Researcher: A loop lysine stands out beside the hydrophobic residues of this site. The target is a CFEM domain-containing protein from Sordariomycetes, and the binder is an antibody Fv, numbered sequentially along each chain.

Target: MQFKTVLVALVAAVASAQDISKIPICAISCFLNNTSGTGCSSVFDFKCLCGNAPYFGRVQACATTACSAADQAKTLAWAKGTCSSVGVPLPE

Starting binder: VH: QVQLQQSGPRLVRPSQTLSLTCAISGDSVSSTYASWSWIRQSPSRGLEWLGRTFYDSEWENDYAVSVKSRITVNPDTSRNQFTLQLNSVTPEDTALYYCARNPDEGGSLLFALFYWGQGTLVTVSS VL: QSALTQPASVSGSPGQSITISCTGTSSVAKYLELLSWYQQHPDKAPKVLLYEVSERPSGVSSRFSGSKSGNTASLTISGLQAEDQADYHCSSVNDDQDFVFGGGTKLTVL

Folding the sequences together gives this model.
Amino acid sequence: MQFKTVLVALVAAVASAQDISKIPICAISCFLNNTSGTGCSSVFDFKCLCGNAPYFGRVQACATTACSAADQAKTLAWAKGTCSSVGVPLPE
Amino acid sequence: QVQLQQSGPRLVRPSQTLSLTCAISGDSVSSTYASWSWIRQSPSRGLEWLGRTFYDSEWENDYAVSVKSRITVNPDTSRNQFTLQLNSVTPEDTALYYCARNPDEGGSLLFALFYWGQGTLVTVSS
Amino acid sequence: QSALTQPASVSGSPGQSITISCTGTSSVAKYLELLSWYQQHPDKAPKVLLYEVSERPSGVSSRFSGSKSGNTASLTISGLQAEDQADYHCSSVNDDQDFVFGGGTKLTVL
């Protein structure tokens, strides 16, 4: 319950995390190059992509290899903020 | 309507600092999703992005590797503008300099420069 | 050497379609989805024509279209007009997070 309240405040602060230019460069290519088989019309269609669990599985696997632990954490926060903002929050 | 108006000297001597200003109207330099860039253009190098400044909880800068040791891009919130300073210039820094901004909407995935200043030709010569 | 390679010049006659290519080295090719195209008339600032490979800003003619295949993005101008005579630049990002531009292509309308 209190985590939910803190999470809402973090989501409001994460509104600035929707700018893909602000995430680590190691993760950008992971998002761009793993859309095969999603059926989404664009690599930037996050309203579609956020509902595709296999896509985020591939992105996570890519980022685990390509990014430091700190950069992985930034990437996850950005992804959560972005998917919340398009109305399709990432499942846990 | 976002508009960018450039000013600054057009002649700079070698070894001195090149300083240019870009005044902003129709937006704030501290807008959450905006980033403010300097680009130059020369016959020998074409278009060359130099760096940017933006506000994300604090002021941040990104500088091109080729000029990183000599460049500073600063916001000025009181005058709603941003500046370029390029130290230790040589004749190879002679170019047409532009300021530019990303698209209107924040949170965008856009790496495009939608708004450009009018350009300032800077000659570096003795 | 530019990490984005464009032909130095292309030409076409009014009414034709022409294509300008932009090919990235390995350091840029993985960011090709972020590629933009700019049109620049003499003594003018560049103007964005396309972003994200194929998206057109409001006010840009549908005669301008974009695509990519492999490491190459393409700008196609259909129904070529005299005012299309200009320089065309592609841009993307590299592994250093620098914005990078191609060398530019001069389009001559015959």

Modeller: That is target Lys22, which initially meets heavy Thr32, Phe54 and Asp56. All structures and effects on binding here are computed, not measured. Each variant is compared with the parent sequence, the best design so far.

Researcher: Does the binder attach better after heavy L109F?

Modeller: No, it is predicted to attach about as before. In CDR-H3, Leu109 has no lasting target contact, and phenylalanine only grazes target Asp19. Light Gln97 gains a hydrogen bond to the target Ile23 backbone, while light Lys30 and Glu33 lose their packing against target Ser29 and Leu32, respectively.

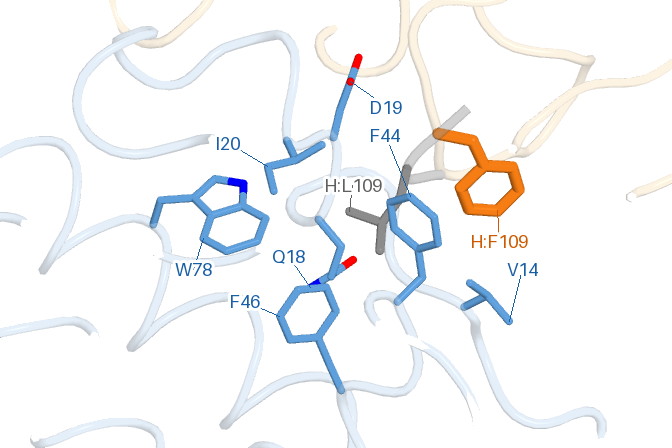
Heavy L109F, with the old side chain gray, the new one orange and target residues, including Asp19, Ile20 and Phe44, blue. Only one of the repeated predictions is pictured each time, with dashes for its possible hydrogen bonds; the description keeps to bonds found in a majority of the models.

Researcher: Heavy Y33S: good idea or bad idea for binding?

Modeller: Good idea: predicted affinity rises, and the mutation is kept. The CDR-H1 tyrosine rests against target Ala15 and Ser16, whereas serine just brushes target Lys22. Light Gln97 again bonds to the target Ile23 backbone, but that bond accompanies no gain in the previous variant, so shedding the bulky ring may matter more.

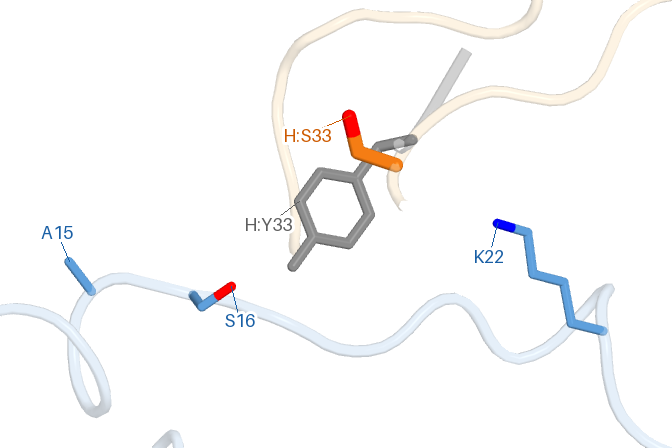
Heavy Y33S with target Ala15, Ser16 and Lys22.

Researcher: Would light Q97G be a step backward?

Modeller: No, a predicted step forward, and it joins the parent sequence. Glutamine in CDR-L3 hydrogen-bonds to the backbone of target Ser21, Ile23 and Ile25 and lies against Ile25. Glycine keeps only a faint touch on Ile25. Lost contacts cannot explain a gain, but glycine may relieve crowding or let the loop bend more comfortably.

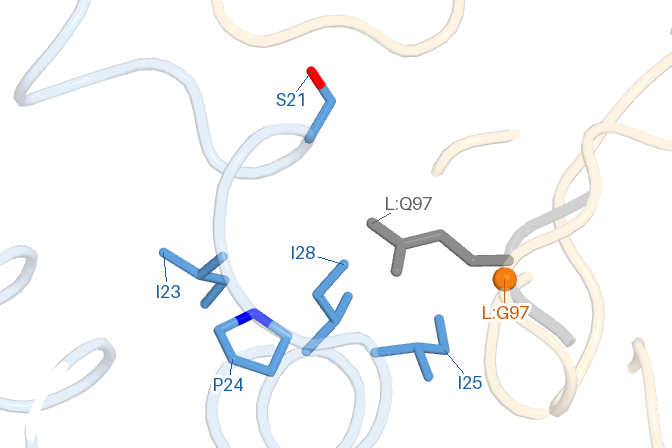
Light Q97G with target Ser21, Ile23 and Ile25.

Researcher: Does light D95I leave affinity intact?

Modeller: Yes, modelled affinity is intact. Aspartate and isoleucine both skim target Ile25 from CDR-L3, probably too lightly for a hydrophobic replacement to pay off.

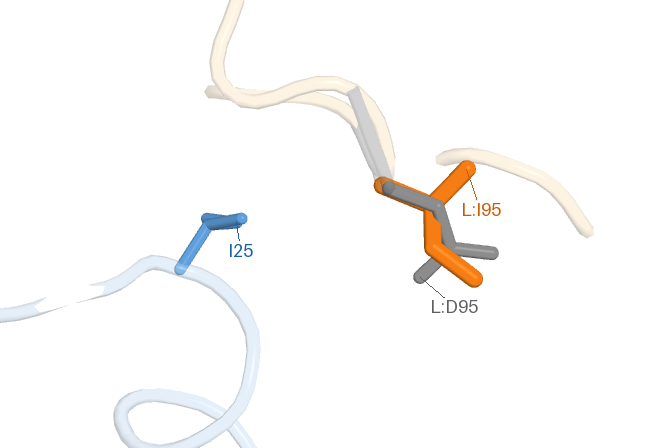
Light D95I with target Ile25.

Researcher: Is attachment any better with heavy L110I?

Modeller: No, it is computed to be much the same. Both isomers make marginal contact with target Asp19 and Ser21 from CDR-H3, and moving the branch point preserves size and hydrophobicity.

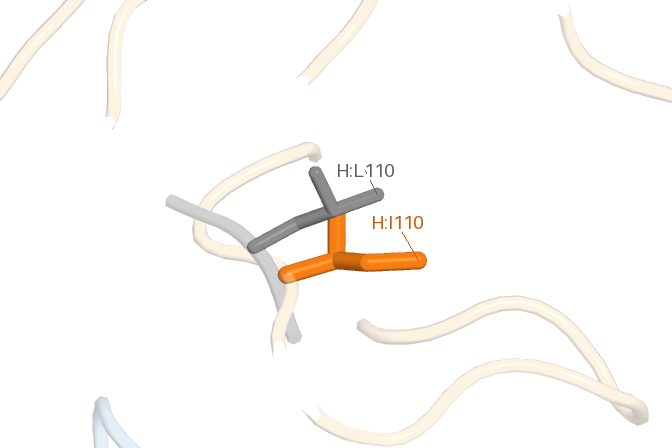
Heavy L110I, with no target residue near enough to draw.

Researcher: Is heavy G106M good or bad for binding?

Modeller: Neither, really. Predicted binding holds steady. Neither residue keeps hold of the target from this CDR-H3 position, so methionine seems to find nothing to bury itself against. Light Glu33 loses its packing with target Phe44, at no apparent cost.

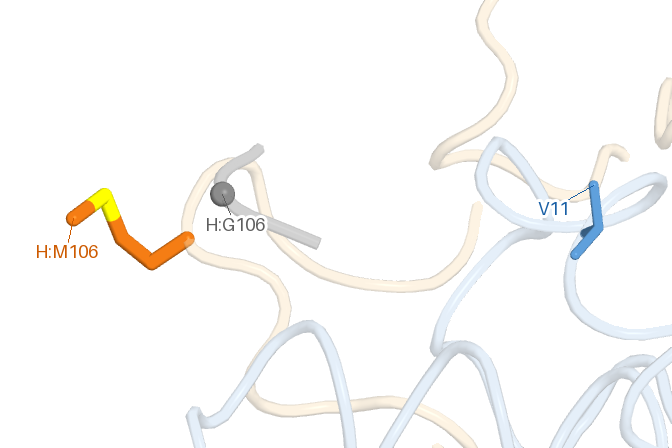
Heavy G106M with target Val11.

Researcher: Would light G97R set the binder back?

Modeller: Yes, predicted binding worsens, so glycine stays. Where glycine hardly reaches target Ile25, arginine presses against it and hydrogen-bonds to the backbone of target Lys22 and Ile23. Light Lys30 also comes away from target Ser29. As with glutamine, accommodating a long side chain seems to cost more than its bonds return.

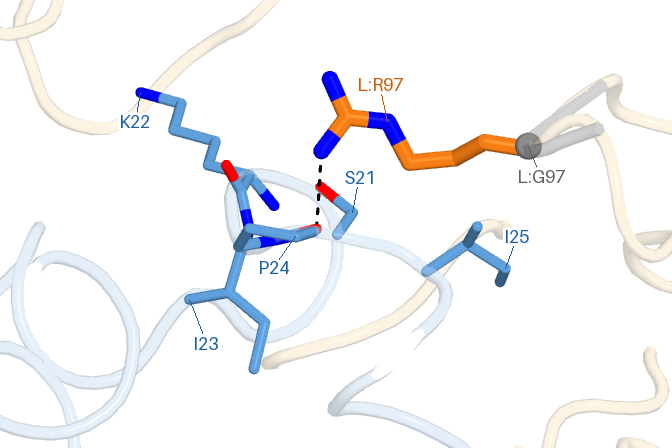
Light G97R with target Lys22, Ile23 and Ile25.

Researcher: Is affinity preserved with light E52V?

Modeller: Yes, it is expected to hold. Glutamate and valine both lean on target Phe44 from CDR-L2, suggesting that this contact needs no charge. The backbone hydrogen bond from light Lys30 to target Asn33 disappears without an evident penalty.

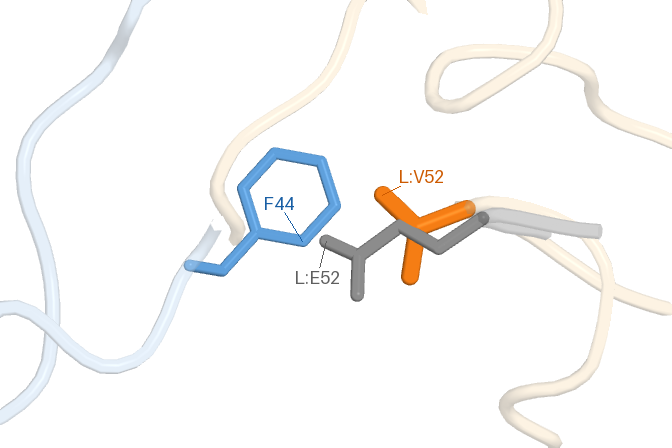
Light E52V with target Phe44.

Researcher: Does heavy T32S make the binder attach better?

Modeller: No, modelled attachment is about as before. This CDR-H1 residue hydrogen-bonds to target Lys22 through its own backbone, which serine also does without threonine's methyl group.

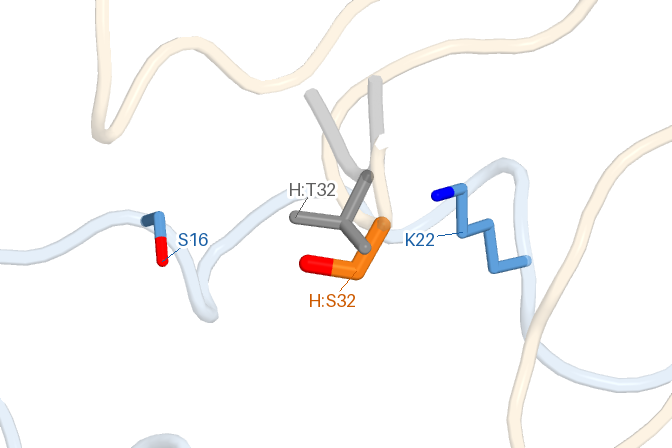
Heavy T32S with target Ser16 and Lys22.

Researcher: What about heavy L110G, good idea or bad?

Modeller: Good idea: computed affinity rises, and this becomes the parent sequence. Leucine grazes target Asp19 and Ser21, and glycine adds only a slight touch on Ile20. Since isoleucine changes little here, I infer that CDR-H3 benefits from less bulk or more backbone freedom.

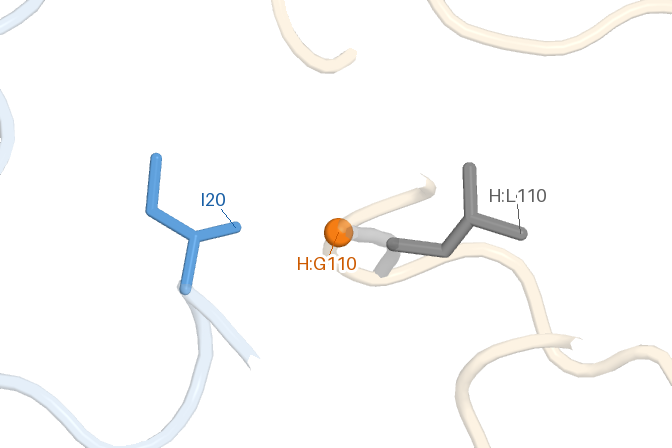
Heavy L110G with target Ile20.

Researcher: Is heavy G107K a step backward?

Modeller: No, the prediction is more like standing still. Glycine in CDR-H3 brushes target Ala17, while lysine finds no stable partner and may simply face solvent.

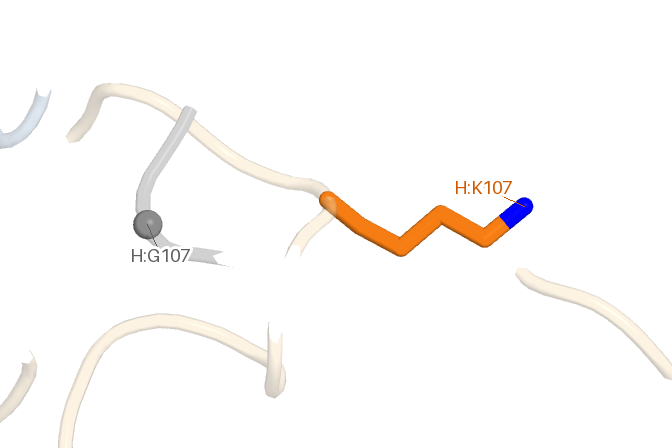
Heavy G107K, with the old binder laid onto the new pose and no target residue close enough to draw.

Researcher: Does heavy S35M leave affinity intact?

Modeller: No, predicted affinity drops. Serine in CDR-H1 lightly touches target Ser21 and Lys22, and methionine packs against both, plus Asp19. However, two hydrogen bonds go: heavy Arg52 to target Ser21, and the heavy Ala34 backbone to target Lys22. The larger side chain probably disrupts this polar arrangement.

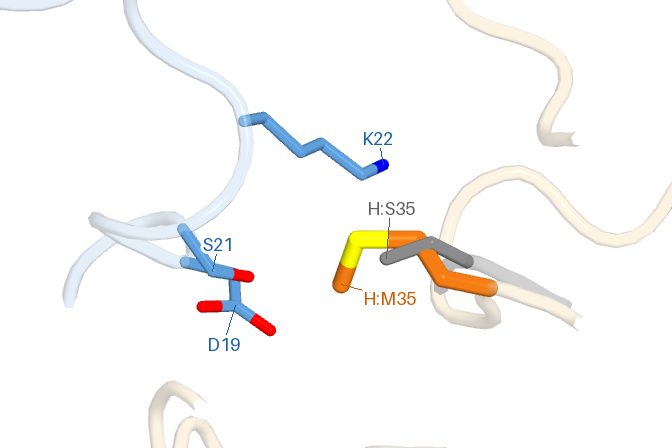
Heavy S35M with target Asp19, Ser21 and Lys22.

Researcher: Does the binder hold on better after heavy Y55H?

Modeller: No, it is expected to hold about as well. Tyrosine in CDR-H2 scarcely meets target Lys22. With histidine, the backbone at this position hydrogen-bonds to that lysine, apparently for little net benefit.

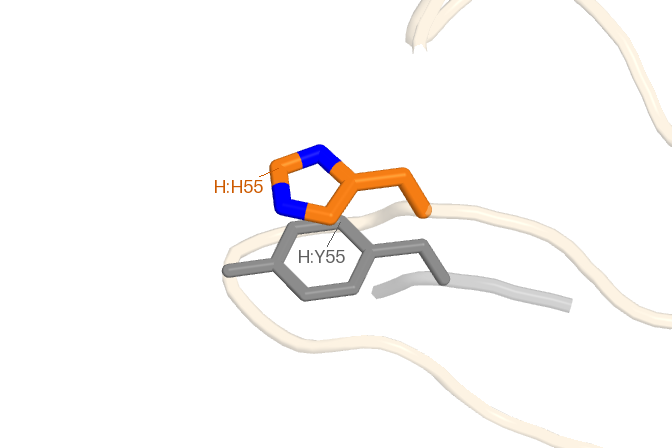
Heavy Y55H, with no target residue within drawing range.

Researcher: Heavy F54Y: good or bad for binding?

Modeller: Good: predicted affinity rises, and the mutation is carried forward. Both rings lie against target Lys22 from CDR-H2, but with the added hydroxyl the pose shifts. The backbones of heavy Thr32 and Ala34 lose their hydrogen bonds to Lys22, while heavy Asp104 settles against target Lys22 and Asp19, despite the latter's like charge. The gain may come from this rearrangement.

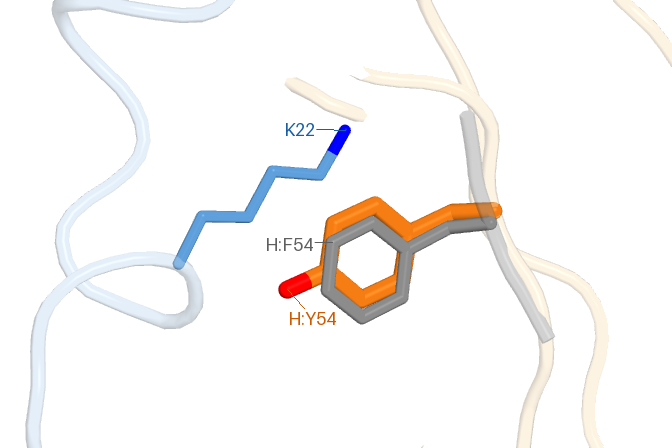
Heavy F54Y with target Lys22, the old binder laid onto the new pose.

Researcher: Would light G97Q be a step backward?

Modeller: Yes, modelled binding worsens greatly. Restoring glutamine turns a faint touch on target Ile25 into packing, and the pose shifts. Heavy Asp104 leaves target Asp19 and Lys22, and heavy Thr32 and Ala34 regain their backbone bonds to Lys22. A long side chain here seems incompatible with the parent sequence's pose.

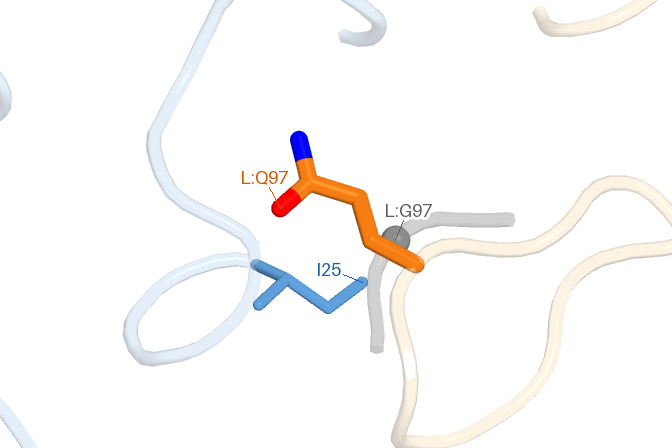
Light G97Q with target Ile25.

Researcher: Is affinity maintained with light L34Y?

Modeller: No, predicted affinity falls sharply. Leucine in CDR-L1 nestles against target Leu32 and Phe44. The tyrosine variant cannot be placed reliably on the target, so its contacts are unknown. Its larger, polar-tipped ring may not fit this hydrophobic patch.

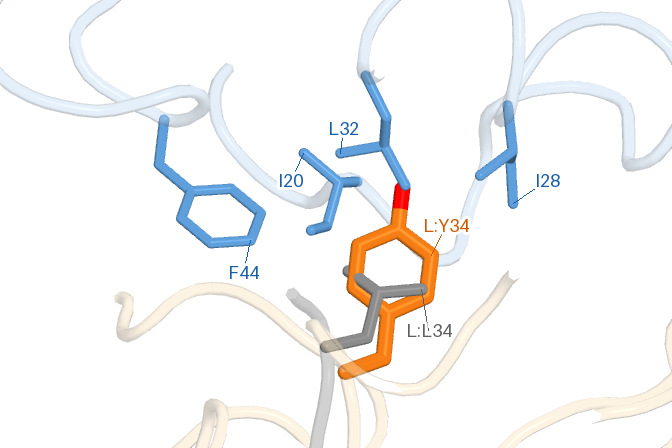
Light L34Y with target Ile20, Ile28, Leu32 and Phe44.

Researcher: Does the binder attach better with heavy D104N?

Modeller: No, it is predicted to attach less well. Aspartate in CDR-H3 sits against target Asp19 and Lys22 and forms a salt bridge with the lysine. Neutral asparagine keeps no steady contact, though heavy Thr32 regains its backbone bond to Lys22. Attraction to Lys22 apparently outweighs repulsion from Asp19.

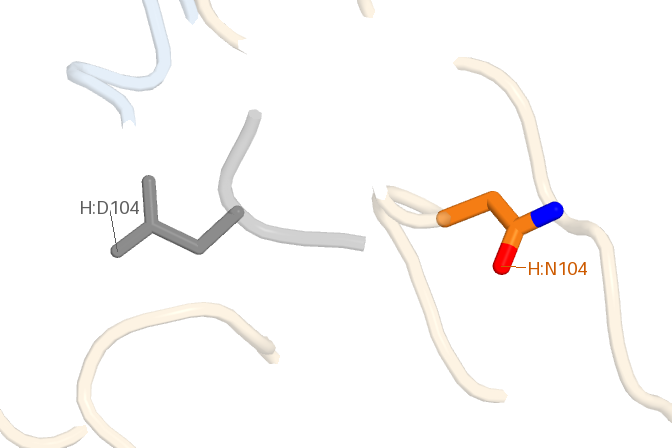
Heavy D104N, with the old binder laid onto the new pose and no target residue near enough to show.

Researcher: Which design is best overall?

Modeller: The one with heavy Y33S/F54Y/L110G and light Q97G. Its interface is modelled with confidence, and it is predicted to bind far better than the start.

Its sequence: VH: QVQLQQSGPRLVRPSQTLSLTCAISGDSVSSTSASWSWIRQSPSRGLEWLGRTYYDSEWENDYAVSVKSRITVNPDTSRNQFTLQLNSVTPEDTALYYCARNPDEGGSLGFALFYWGQGTLVTVSS VL: QSALTQPASVSGSPGQSITISCTGTSSVAKYLELLSWYQQHPDKAPKVLLYEVSERPSGVSSRFSGSKSGNTASLTISGLQAEDQADYHCSSVNDDGDFVFGGGTKLTVL

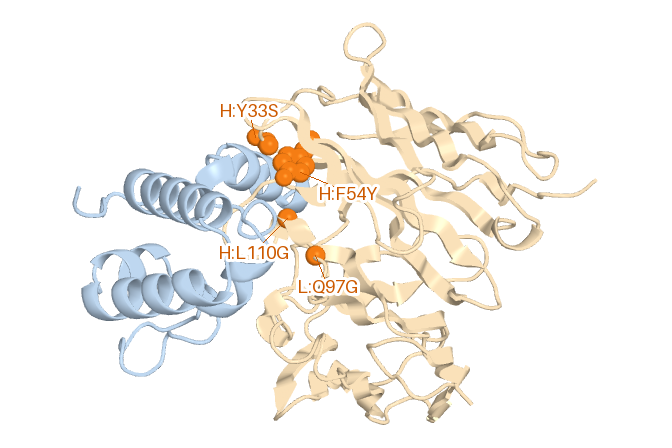
The whole final complex, with the target pale blue, the binder pale orange and side chains that differ from the start as orange spheres.

Researcher: What does this target want from a binder?

Modeller: Around target Lys22, the predictions favor tyrosine at heavy 54 and a negative charge at heavy 104, with heavy Arg52 hydrogen-bonding to neighboring target Ser21.

For the hydrophobic surface, they favor leucine over tyrosine at light 34, against target Leu32 and Phe44, while light 52 accepts glutamate or valine. Heavy Phe111 covers target Ile20 and Ile28, light Tyr31 and Val93 meet target Ile25, and light Glu33 lies along target Leu32, Val43 and Phe44, though no variant tests those four positions.

Elsewhere they favor small residues: serine at heavy 33 and 35, and glycine at heavy 110 and light 97. They argue against neutralizing heavy Asp104, and against long side chains at light 97 or heavy 35, even when these add contacts.